Mutations at the interface between an antibody Fv and the copper chaperone CopZ

The target was the copper chaperone CopZ from Kribbella, with the sequence: MNTQTFRVLGMTCVHCVDFVSAELERLPGITSVEVDLPAGSVTLTSTHHLTATQIRSAVEEAGYDLPAPTD

The starting design was an antibody Fv with these chains: VH: EVQLVESGGGLVKPGGSLRLSCAASGFTFSSYFMHWVRQTPEKRLEWVATIDRNGLNKYFPDSVKGRFTISRDNAKNSLYLQMNSLRAEDTAVYYCARSNMDKDGTGVSGMDVWGQGTTVTVSS VL: DIVMTQTPLSLSVTPGQPASISCKSSQRLLEGNGKTYFNWYLQKPGQSPQLLIYYVSKRLSGVPDRFSGSGSGTDFTLKISRVEAEDVGVYYCMQDWLLPYTFGGGTKVEIK

Folding the sequences together gives this model.
Amino acid sequence: MNTQTFRVLGMTCVHCVDFVSAELERLPGITSVEVDLPAGSVTLTSTHHLTATQIRSAVEEAGYDLPAPTD
Amino acid sequence: EVQLVESGGGLVKPGGSLRLSCAASGFTFSSYFMHWVRQTPEKRLEWVATIDRNGLNKYFPDSVKGRFTISRDNAKNSLYLQMNSLRAEDTAVYYCARSNMDKDGTGVSGMDVWGQGTTVTVSS
Amino acid sequence: DIVMTQTPLSLSVTPGQPASISCKSSQRLLEGNGKTYFNWYLQKPGQSPQLLIYYVSKRLSGVPDRFSGSGSGTDFTLKISRVEAEDVGVYYCMQDWLLPYTFGGGTKVEIK
Repeated sequence: MNTQTFRVLGMTCVHCVDFVSAELERLPGITSVEVDLPAGSVTLTSTHHLTATQIRSAVEEAGYDLPAPTD
Repeated sequence: EVQLVESGGGLVKPGGSLRLSCAASGFTFSSYFMHWVRQTPEKRLEWVATIDRNGLNKYFPDSVKGRFTISRDNAKNSLYLQMNSLRAEDTAVYYCARSNMDKDGTGVSGMDVWGQGTTVTVSS
Repeated sequence: DIVMTQTPLSLSVTPGQPASISCKSSQRLLEGNGKTYFNWYLQKPGQSPQLLIYYVSKRLSGVPDRFSGSGSGTDFTLKISRVEAEDVGVYYCMQDWLLPYTFGGGTKVEIK
């Protein structure tokens, strides 16, 4: 069981949550996607660790962005 | 045929509780967002609650937040609204409704199927 | 909260004549994916609401093409090119973009 949390930029509405969740749920090994809309954050539960590239690609496919990586 | 049927309405005193149910049939229930919308005696429509496809994300207006809880059981094609600490202003006909939204435009946005409603009366 | 204001509150229309209903939102309805989350519903006497139009101008399957929706920003319009007896009821606009979702106060359409 793997849990990963990240922020999604520009996610201001429930329709946005639906789009982001749908793309993330297509990733291999995803068991749940939970969204905190006020915080703009997403928590994934999965059978294995997903790469930053996989997550970014799914979020961008939904029409949204991740924040730039911090040092 | 696509159908939603509400039940569980009734007369209750202020401060009381009720649990509404919505039975879905004729479509893949787990593919839809589900909503509760109420119509007041003055015929105003008020959104009450929304739950996502898998039941993890739930949304409420401030007027019911903390008093109402929404849930779904996708295995039973059922949607629920638990209403606690009821007030006179909660008196309404309660509808369940589905919606789907699809970024690529293949789905209907908006609440395209509604139940017939169940009446909740909160009165001393 | 986004307030949706409908005008007129009621309409009495001769059969076969056009009708127009206005809905104004208290702020611009912005879209994050090229869609404007604005809908029109009709509630016929004794029935639950039914969706007519979504995304401002898209008719739900089965809705006659005499119904058309238009608008952008804060100003939206539902037009019925030729009102028929079956079009009687209360029309509601709705935004489902930002929480809380909000409806207009309704416009009653009746035949005279």

Numbering is sequential along each chain, and binder residues carry the prefix VH or VL, while unprefixed residues belong to CopZ. The site centred on a helical stretch bearing Val14, His15, Asp18 and Phe19, preceded by the loop residues Thr12 and Cys13. Val14 was surrounded by VH Phe33, VH Tyr59, VL Leu99 and VL Tyr101, and His15 met VH Met101, VL Tyr37 and VL Asp96. VH Arg53 formed a salt bridge with Asp18, and VH Asn57 hydrogen-bonded to the backbone of Val35 in a neighbouring strand.

All structures and changes in binding described here were computed, not observed in experiments. Each variant was made from, and compared with, the parent sequence, meaning the best design up to that point.

1. The variant combining VH p.Tyr59Gly and VH p.Lys103Arg came out behind in the prediction. VH Tyr59, in CDR-H2, had rested against Val14, while VH Lys103, in CDR-H3, had only grazed Phe19. Glycine left no side chain to cover Val14, but the variant could not be placed reliably on the target, so its contacts were unknown.

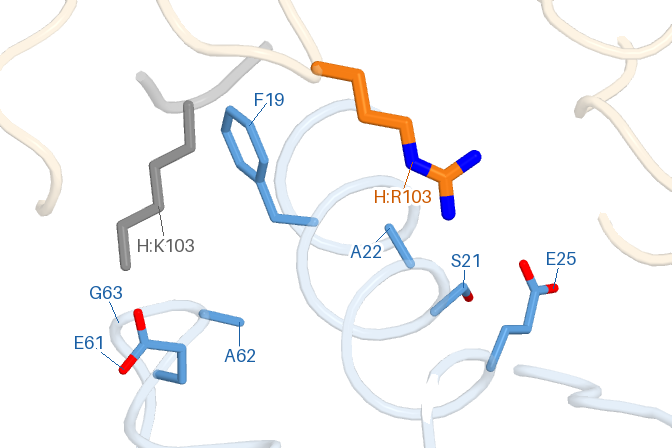
VH p.Lys103Arg is laid onto the parent's pose near Phe19, Ala22 and Glu25, with the old side chain gray, the new one orange and target residues blue. Dashes in these pictures mark polar contacts in a single prediction; the description keeps to bonds found in a majority of the models.

2. Pairing VH p.Tyr59Pro with VL p.Tyr101Asn, in CDR-L3, also put the design behind in the prediction. Both tyrosines had packed against Val14, and no dependable model of the new complex emerged. Removing their rings plausibly exposed this hydrophobic residue, and proline may also have strained the backbone.

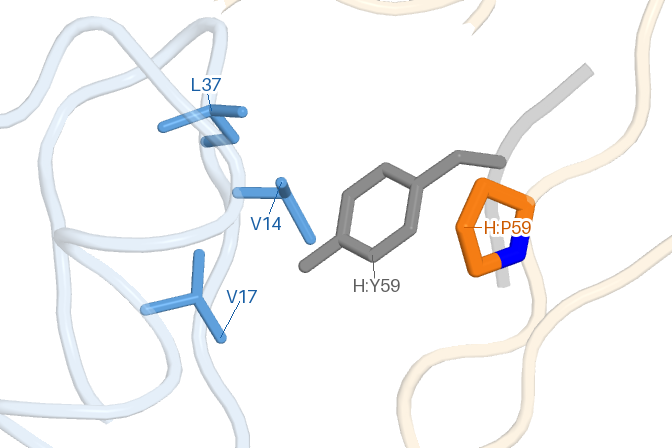
VH p.Tyr59Pro is shown with Val14, Val17 and Leu37.

3. With VH p.Tyr59Gly and VL p.Asp96Tyr, the variant trailed the parent sequence in the prediction. It lacked the ring beside Val14 and carried a bulky residue where VL Asp96, in CDR-L3, had made a backbone hydrogen bond to His15. Its binding geometry was uncertain, and the two effects could not be separated.

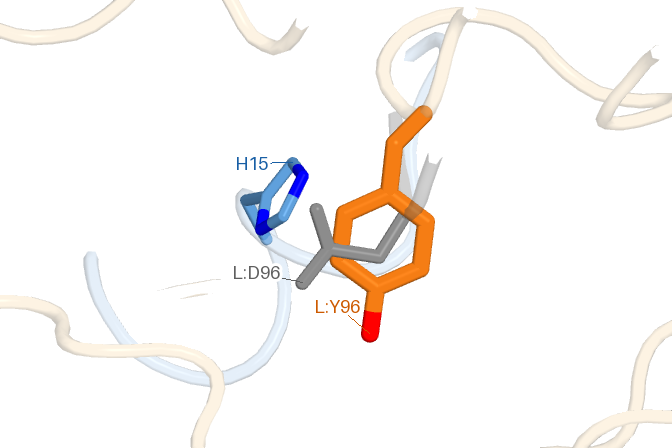
VL p.Asp96Tyr is shown beside His15.

4. On its own, VH p.Lys103Arg came out far ahead in the prediction. Where lysine had brushed Phe19, arginine packed against Asp18 and Ala22 and formed salt bridges with Asp18 and Glu25. Its longer reach and broad guanidinium group probably suited these acids, which lay along one face of the helix. This implicated the glycine in variant 1. The arginine was carried forward.

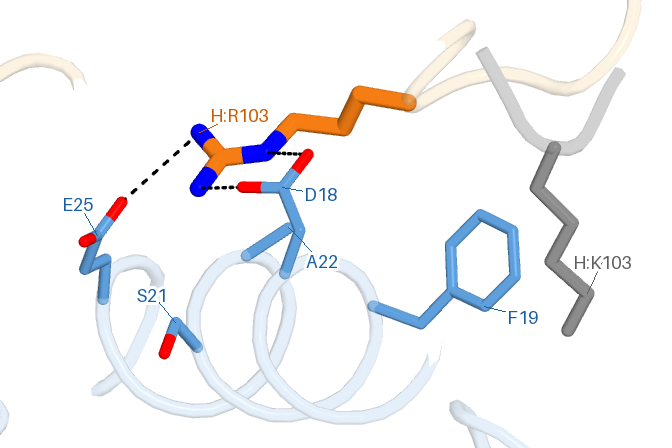
VH p.Lys103Arg is shown with Asp18, Phe19, Ala22 and Glu25, the old binder laid onto the new pose.

5. VL p.Glu31Gln, in CDR-L1, finished about level in the prediction and was not retained. Glutamate had made glancing contact with Cys13, Cys16 and Tyr64, and glutamine stayed just within reach of the cysteines. The charge at this peripheral position appeared to matter little.

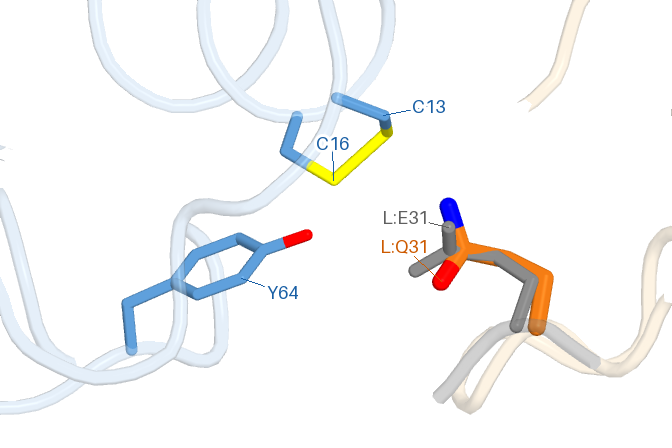
VL p.Glu31Gln is shown near Cys13, Cys16 and Tyr64.

6. Together, VH p.Asp102Ile and VL p.Trp97Leu fell far behind in the prediction. VH Asp102, in CDR-H3, had scarcely reached Phe19, whereas VL Trp97, in CDR-L3, had packed against Cys13. Losing the broad indole ring was one possible cause and a change in CDR-H3 shape another, but no trustworthy structure was available to distinguish them.

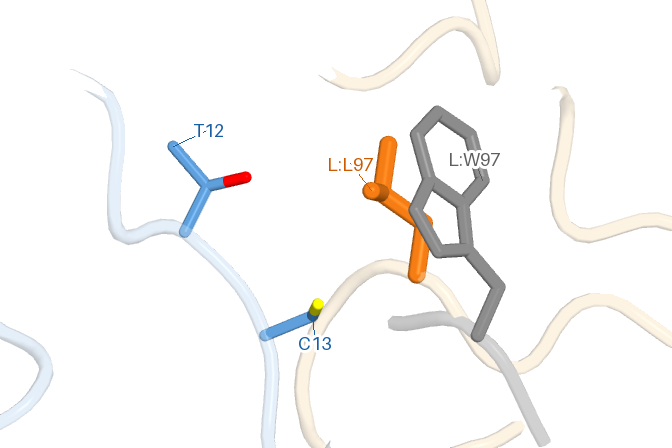
VL p.Trp97Leu is shown beside Thr12 and Cys13.

7. The variant carrying VH p.Met101Thr and VL p.Leu98Thr came out behind in the prediction. In the parent sequence, VH Met101 of CDR-H3 lay against Val14 and His15. Threonine kept His15 but exchanged Val14 for packing and a hydrogen bond with Asp18. In CDR-L3, VL Leu98 had packed against Thr12, whereas its replacement only skimmed Thr12 and Cys13, and VL Trp97 lost its hold on Cys13. New packing of VH Tyr59 with Leu37 and VL Tyr101 with Val14 apparently did not compensate.

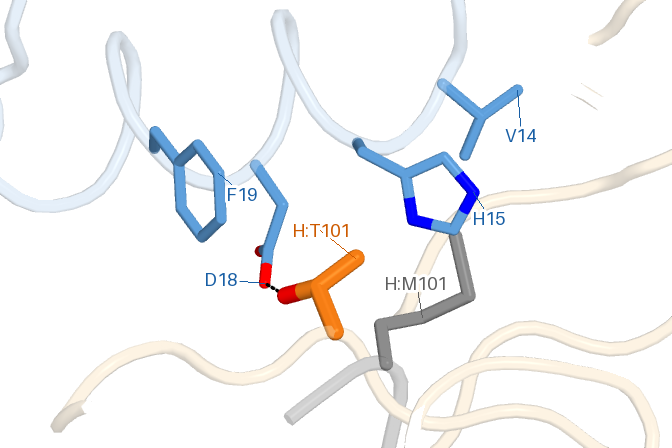
VH p.Met101Thr is shown among Val14, His15, Asp18 and Phe19.

8. Combining VH p.Arg53Lys, in CDR-H2, with VH p.Met101Ile left the design behind in the prediction. Lysine kept the positive charge but hardly reached Asp18, losing the salt bridge. Isoleucine packed against His15, Asp18 and Phe19 but no longer Val14. VH Arg103 gained contact with Phe19 and lost its bridge to Glu25. These losses probably outweighed the added packing, which again included VH Tyr59 with Leu37 and VL Tyr101 with Val14.

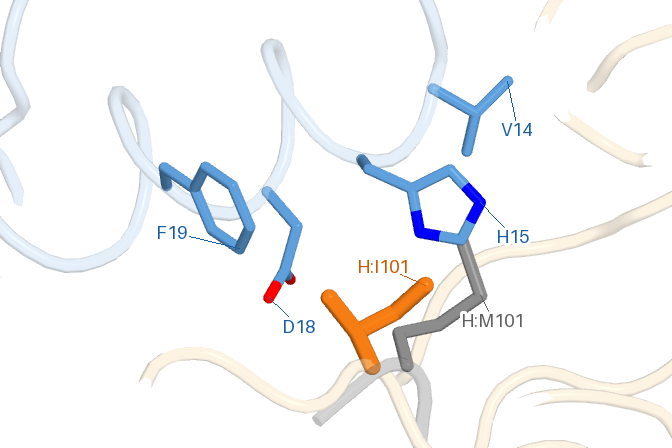
VH p.Met101Ile is shown among Val14, His15, Asp18 and Phe19.

9. The adjacent CDR-L1 mutations VL p.Gly32Ile and VL p.Asn33Lys moved the design far ahead in the prediction. Glycine had made no stable contact, whereas isoleucine lay against Cys13, Cys16 and Phe19. Asparagine had merely grazed Phe19, whereas lysine packed along it and hydrogen-bonded to the backbone of Ala62. Covering this largely nonpolar patch probably explained the gain, although neither mutation was tested alone. Both entered the parent sequence.

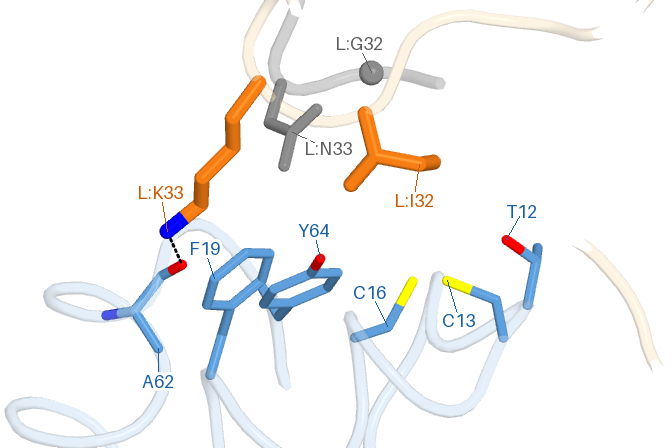
VL p.Gly32Ile and VL p.Asn33Lys are shown with Cys13, Cys16, Phe19 and Ala62, the old binder laid onto the new pose.

10. VH p.Met101Val with VL p.Trp97Tyr came out far behind in the prediction. Valine packed against Asp18 in place of Val14 and His15, and tyrosine retained only marginal contact with Cys13. Both replacements were smaller, and seemingly too short to fill the spaces that methionine and tryptophan had occupied.

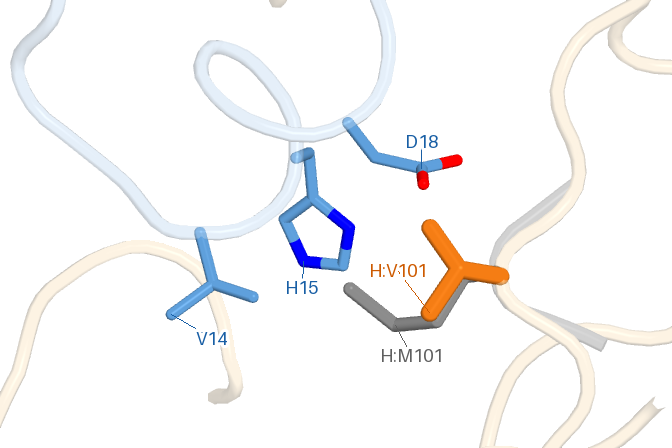
VH p.Met101Val is shown with Val14, His15 and Asp18.

11. The charge reversal VH p.Arg103Asp placed the variant behind in the prediction. The salt bridges to Asp18 and Glu25 disappeared, as did packing with Asp18 and Ala22, leaving a faint contact with Phe19. VH Asp102 also now lay close to the like-charged Asp18. This supported the inference that the acidic helix face suited a long, positive side chain.

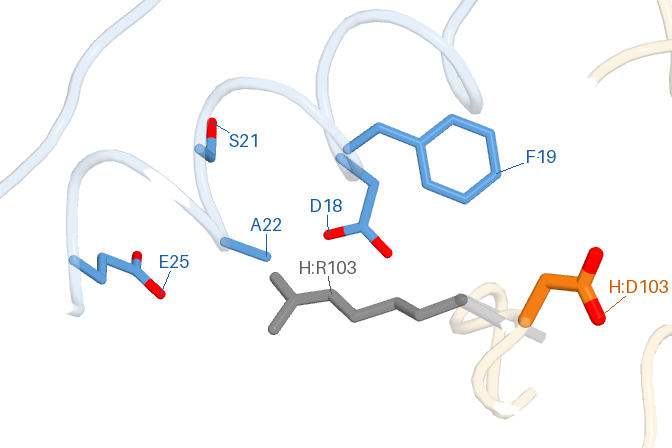
VH p.Arg103Asp is shown with Asp18, Phe19, Ala22 and Glu25.

12. With VH p.Asn57Met and VL p.Ile32Trp, the design dropped far behind in the prediction, and its placement was unresolved. In the parent sequence, VH Asn57 of CDR-H2 hydrogen-bonded to the backbone of Val33 and Val35, a role for which methionine lacked the amide. Tryptophan may also have been too large for the isoleucine's place against Cys13, Cys16 and Phe19.

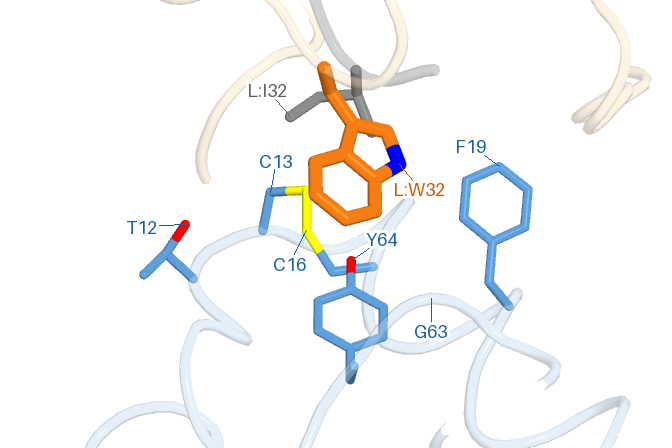
VL p.Ile32Trp is shown near Cys13, Cys16, Phe19 and Tyr64.

13. For VH p.Tyr59Phe with VL p.Lys33Tyr, the prediction put the variant far behind. Phenylalanine preserved the ring that had met Val14 but lacked the hydroxyl, while tyrosine replaced the flexible lysine that had engaged Phe19 and Ala62. Without a credible model of the complex, the loss could not be assigned to either.

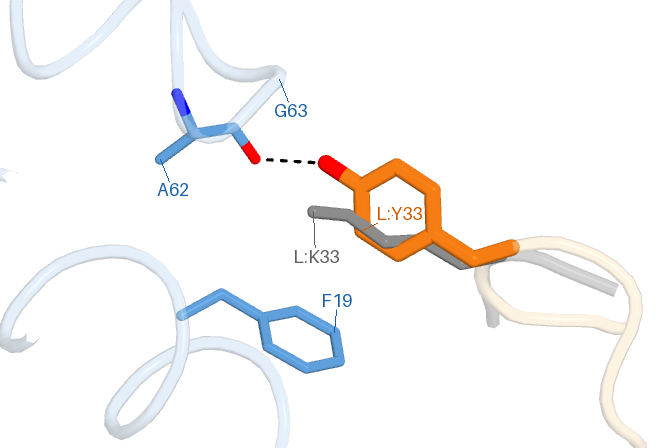
VL p.Lys33Tyr is shown with Phe19, Ala62 and Gly63.

14. VL p.Lys33Tyr, now paired with VL p.Tyr37Thr, again finished far behind in the prediction. These CDR-L1 mutations removed both the lysine that reached Phe19 and Ala62 and the ring that rested on His15. The new contacts could not be established, though the repeated result suggested that tyrosine might fit poorly at VL position 33.

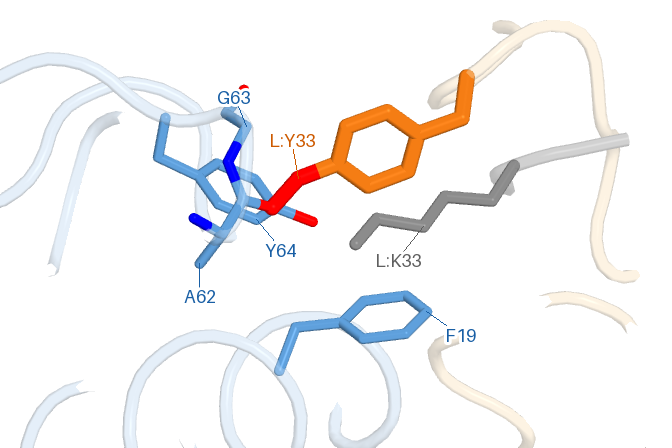
VL p.Lys33Tyr is shown with Phe19, Ala62, Gly63 and Tyr64.

15. The single mutation VH p.Tyr59Asn came out far behind in the prediction and yielded no reliable binding geometry. Unlike the earlier mutations at this position, it isolated the tyrosine's importance. A short, polar side chain presumably could not replace the aromatic surface against Val14.

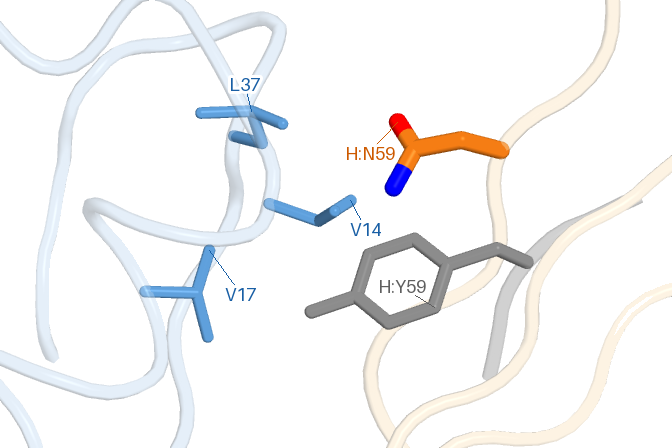
VH p.Tyr59Asn is shown with Val14, Val17 and Leu37.

16. Introducing VH p.Arg53Asn and VL p.Lys33Trp left the variant far behind in the prediction. Asparagine lacked the charge for the salt bridge to Asp18, and a rigid indole was unlikely to reproduce lysine's path past Phe19 to Ala62. Both explanations remained tentative because the complex could not be modelled with confidence.

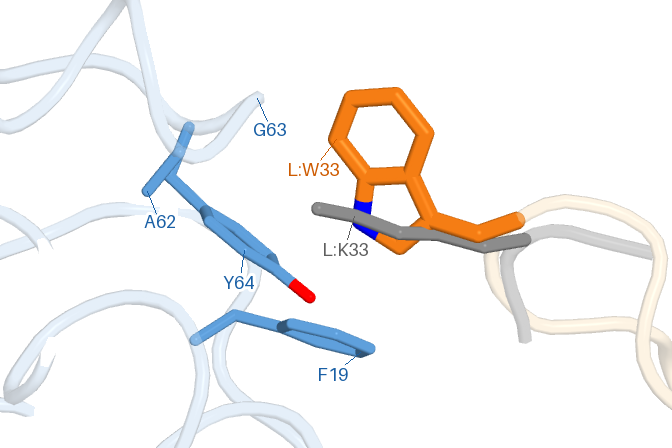
VL p.Lys33Trp is shown with Phe19, Ala62, Gly63 and Tyr64.

17. VH p.Phe33Tyr, in CDR-H1, together with VL p.Lys33Arg came out ahead in the prediction. Tyrosine kept the packing against Val14 and Asp18 and added a hydrogen bond to Asp18, while arginine preserved lysine's contacts with Phe19 and the Ala62 backbone. The new hydroxyl offered a plausible explanation, but the mutations were not tested separately. Both were carried forward.

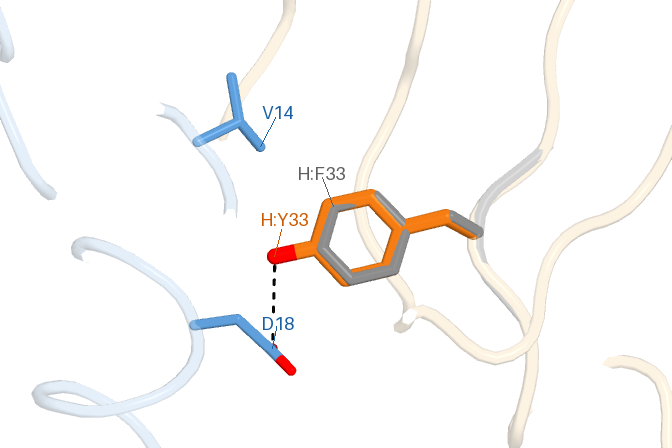
VH p.Phe33Tyr is shown beside Val14 and Asp18.

Variant 17 was the best design overall, far ahead of the start in the prediction and with a confidently modelled interface. It differed from the start by VH p.Phe33Tyr, VH p.Lys103Arg, VL p.Gly32Ile and VL p.Asn33Arg.

Its sequences were: VH: EVQLVESGGGLVKPGGSLRLSCAASGFTFSSYYMHWVRQTPEKRLEWVATIDRNGLNKYFPDSVKGRFTISRDNAKNSLYLQMNSLRAEDTAVYYCARSNMDRDGTGVSGMDVWGQGTTVTVSS VL: DIVMTQTPLSLSVTPGQPASISCKSSQRLLEIRGKTYFNWYLQKPGQSPQLLIYYVSKRLSGVPDRFSGSGSGTDFTLKISRVEAEDVGVYYCMQDWLLPYTFGGGTKVEIK

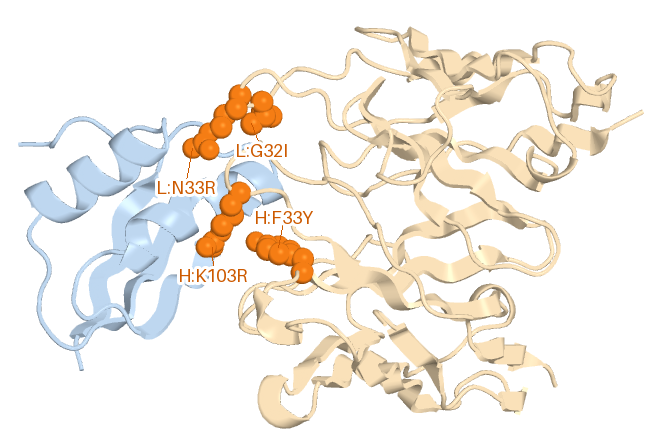
The whole final complex is shown with CopZ pale blue, the binder pale orange and the side chains that differ from the start as orange spheres.

Taken together, the predictions favored a binder that met the acidic face of the CopZ helix with long, positive side chains and covered the adjoining nonpolar surface. On the acidic side, this meant arginine at VH 103 for Asp18 and Glu25, with arginine at VH 53 and tyrosine at VH 33 also engaging Asp18. Around Val14 and His15, it meant tyrosine at VH 59 and VL 37 and unbranched methionine at VH 101. The patch formed by Cys13, Cys16 and Phe19 was best served by tryptophan at VL 97, isoleucine at VL 32 and lysine or arginine at VL 33, while asparagine at VH 57 held the strand backbone.

The evidence was firmest for VH 59 and VH 103, since the other preferences rested on paired mutations. With that caution, the predictions favored avoiding negative charge at VH 103, small residues at VH 59, shorter side chains at VH 53 or VL 97, beta-branched residues at VH 101, and bulky aromatics at VL 32 or VL 33.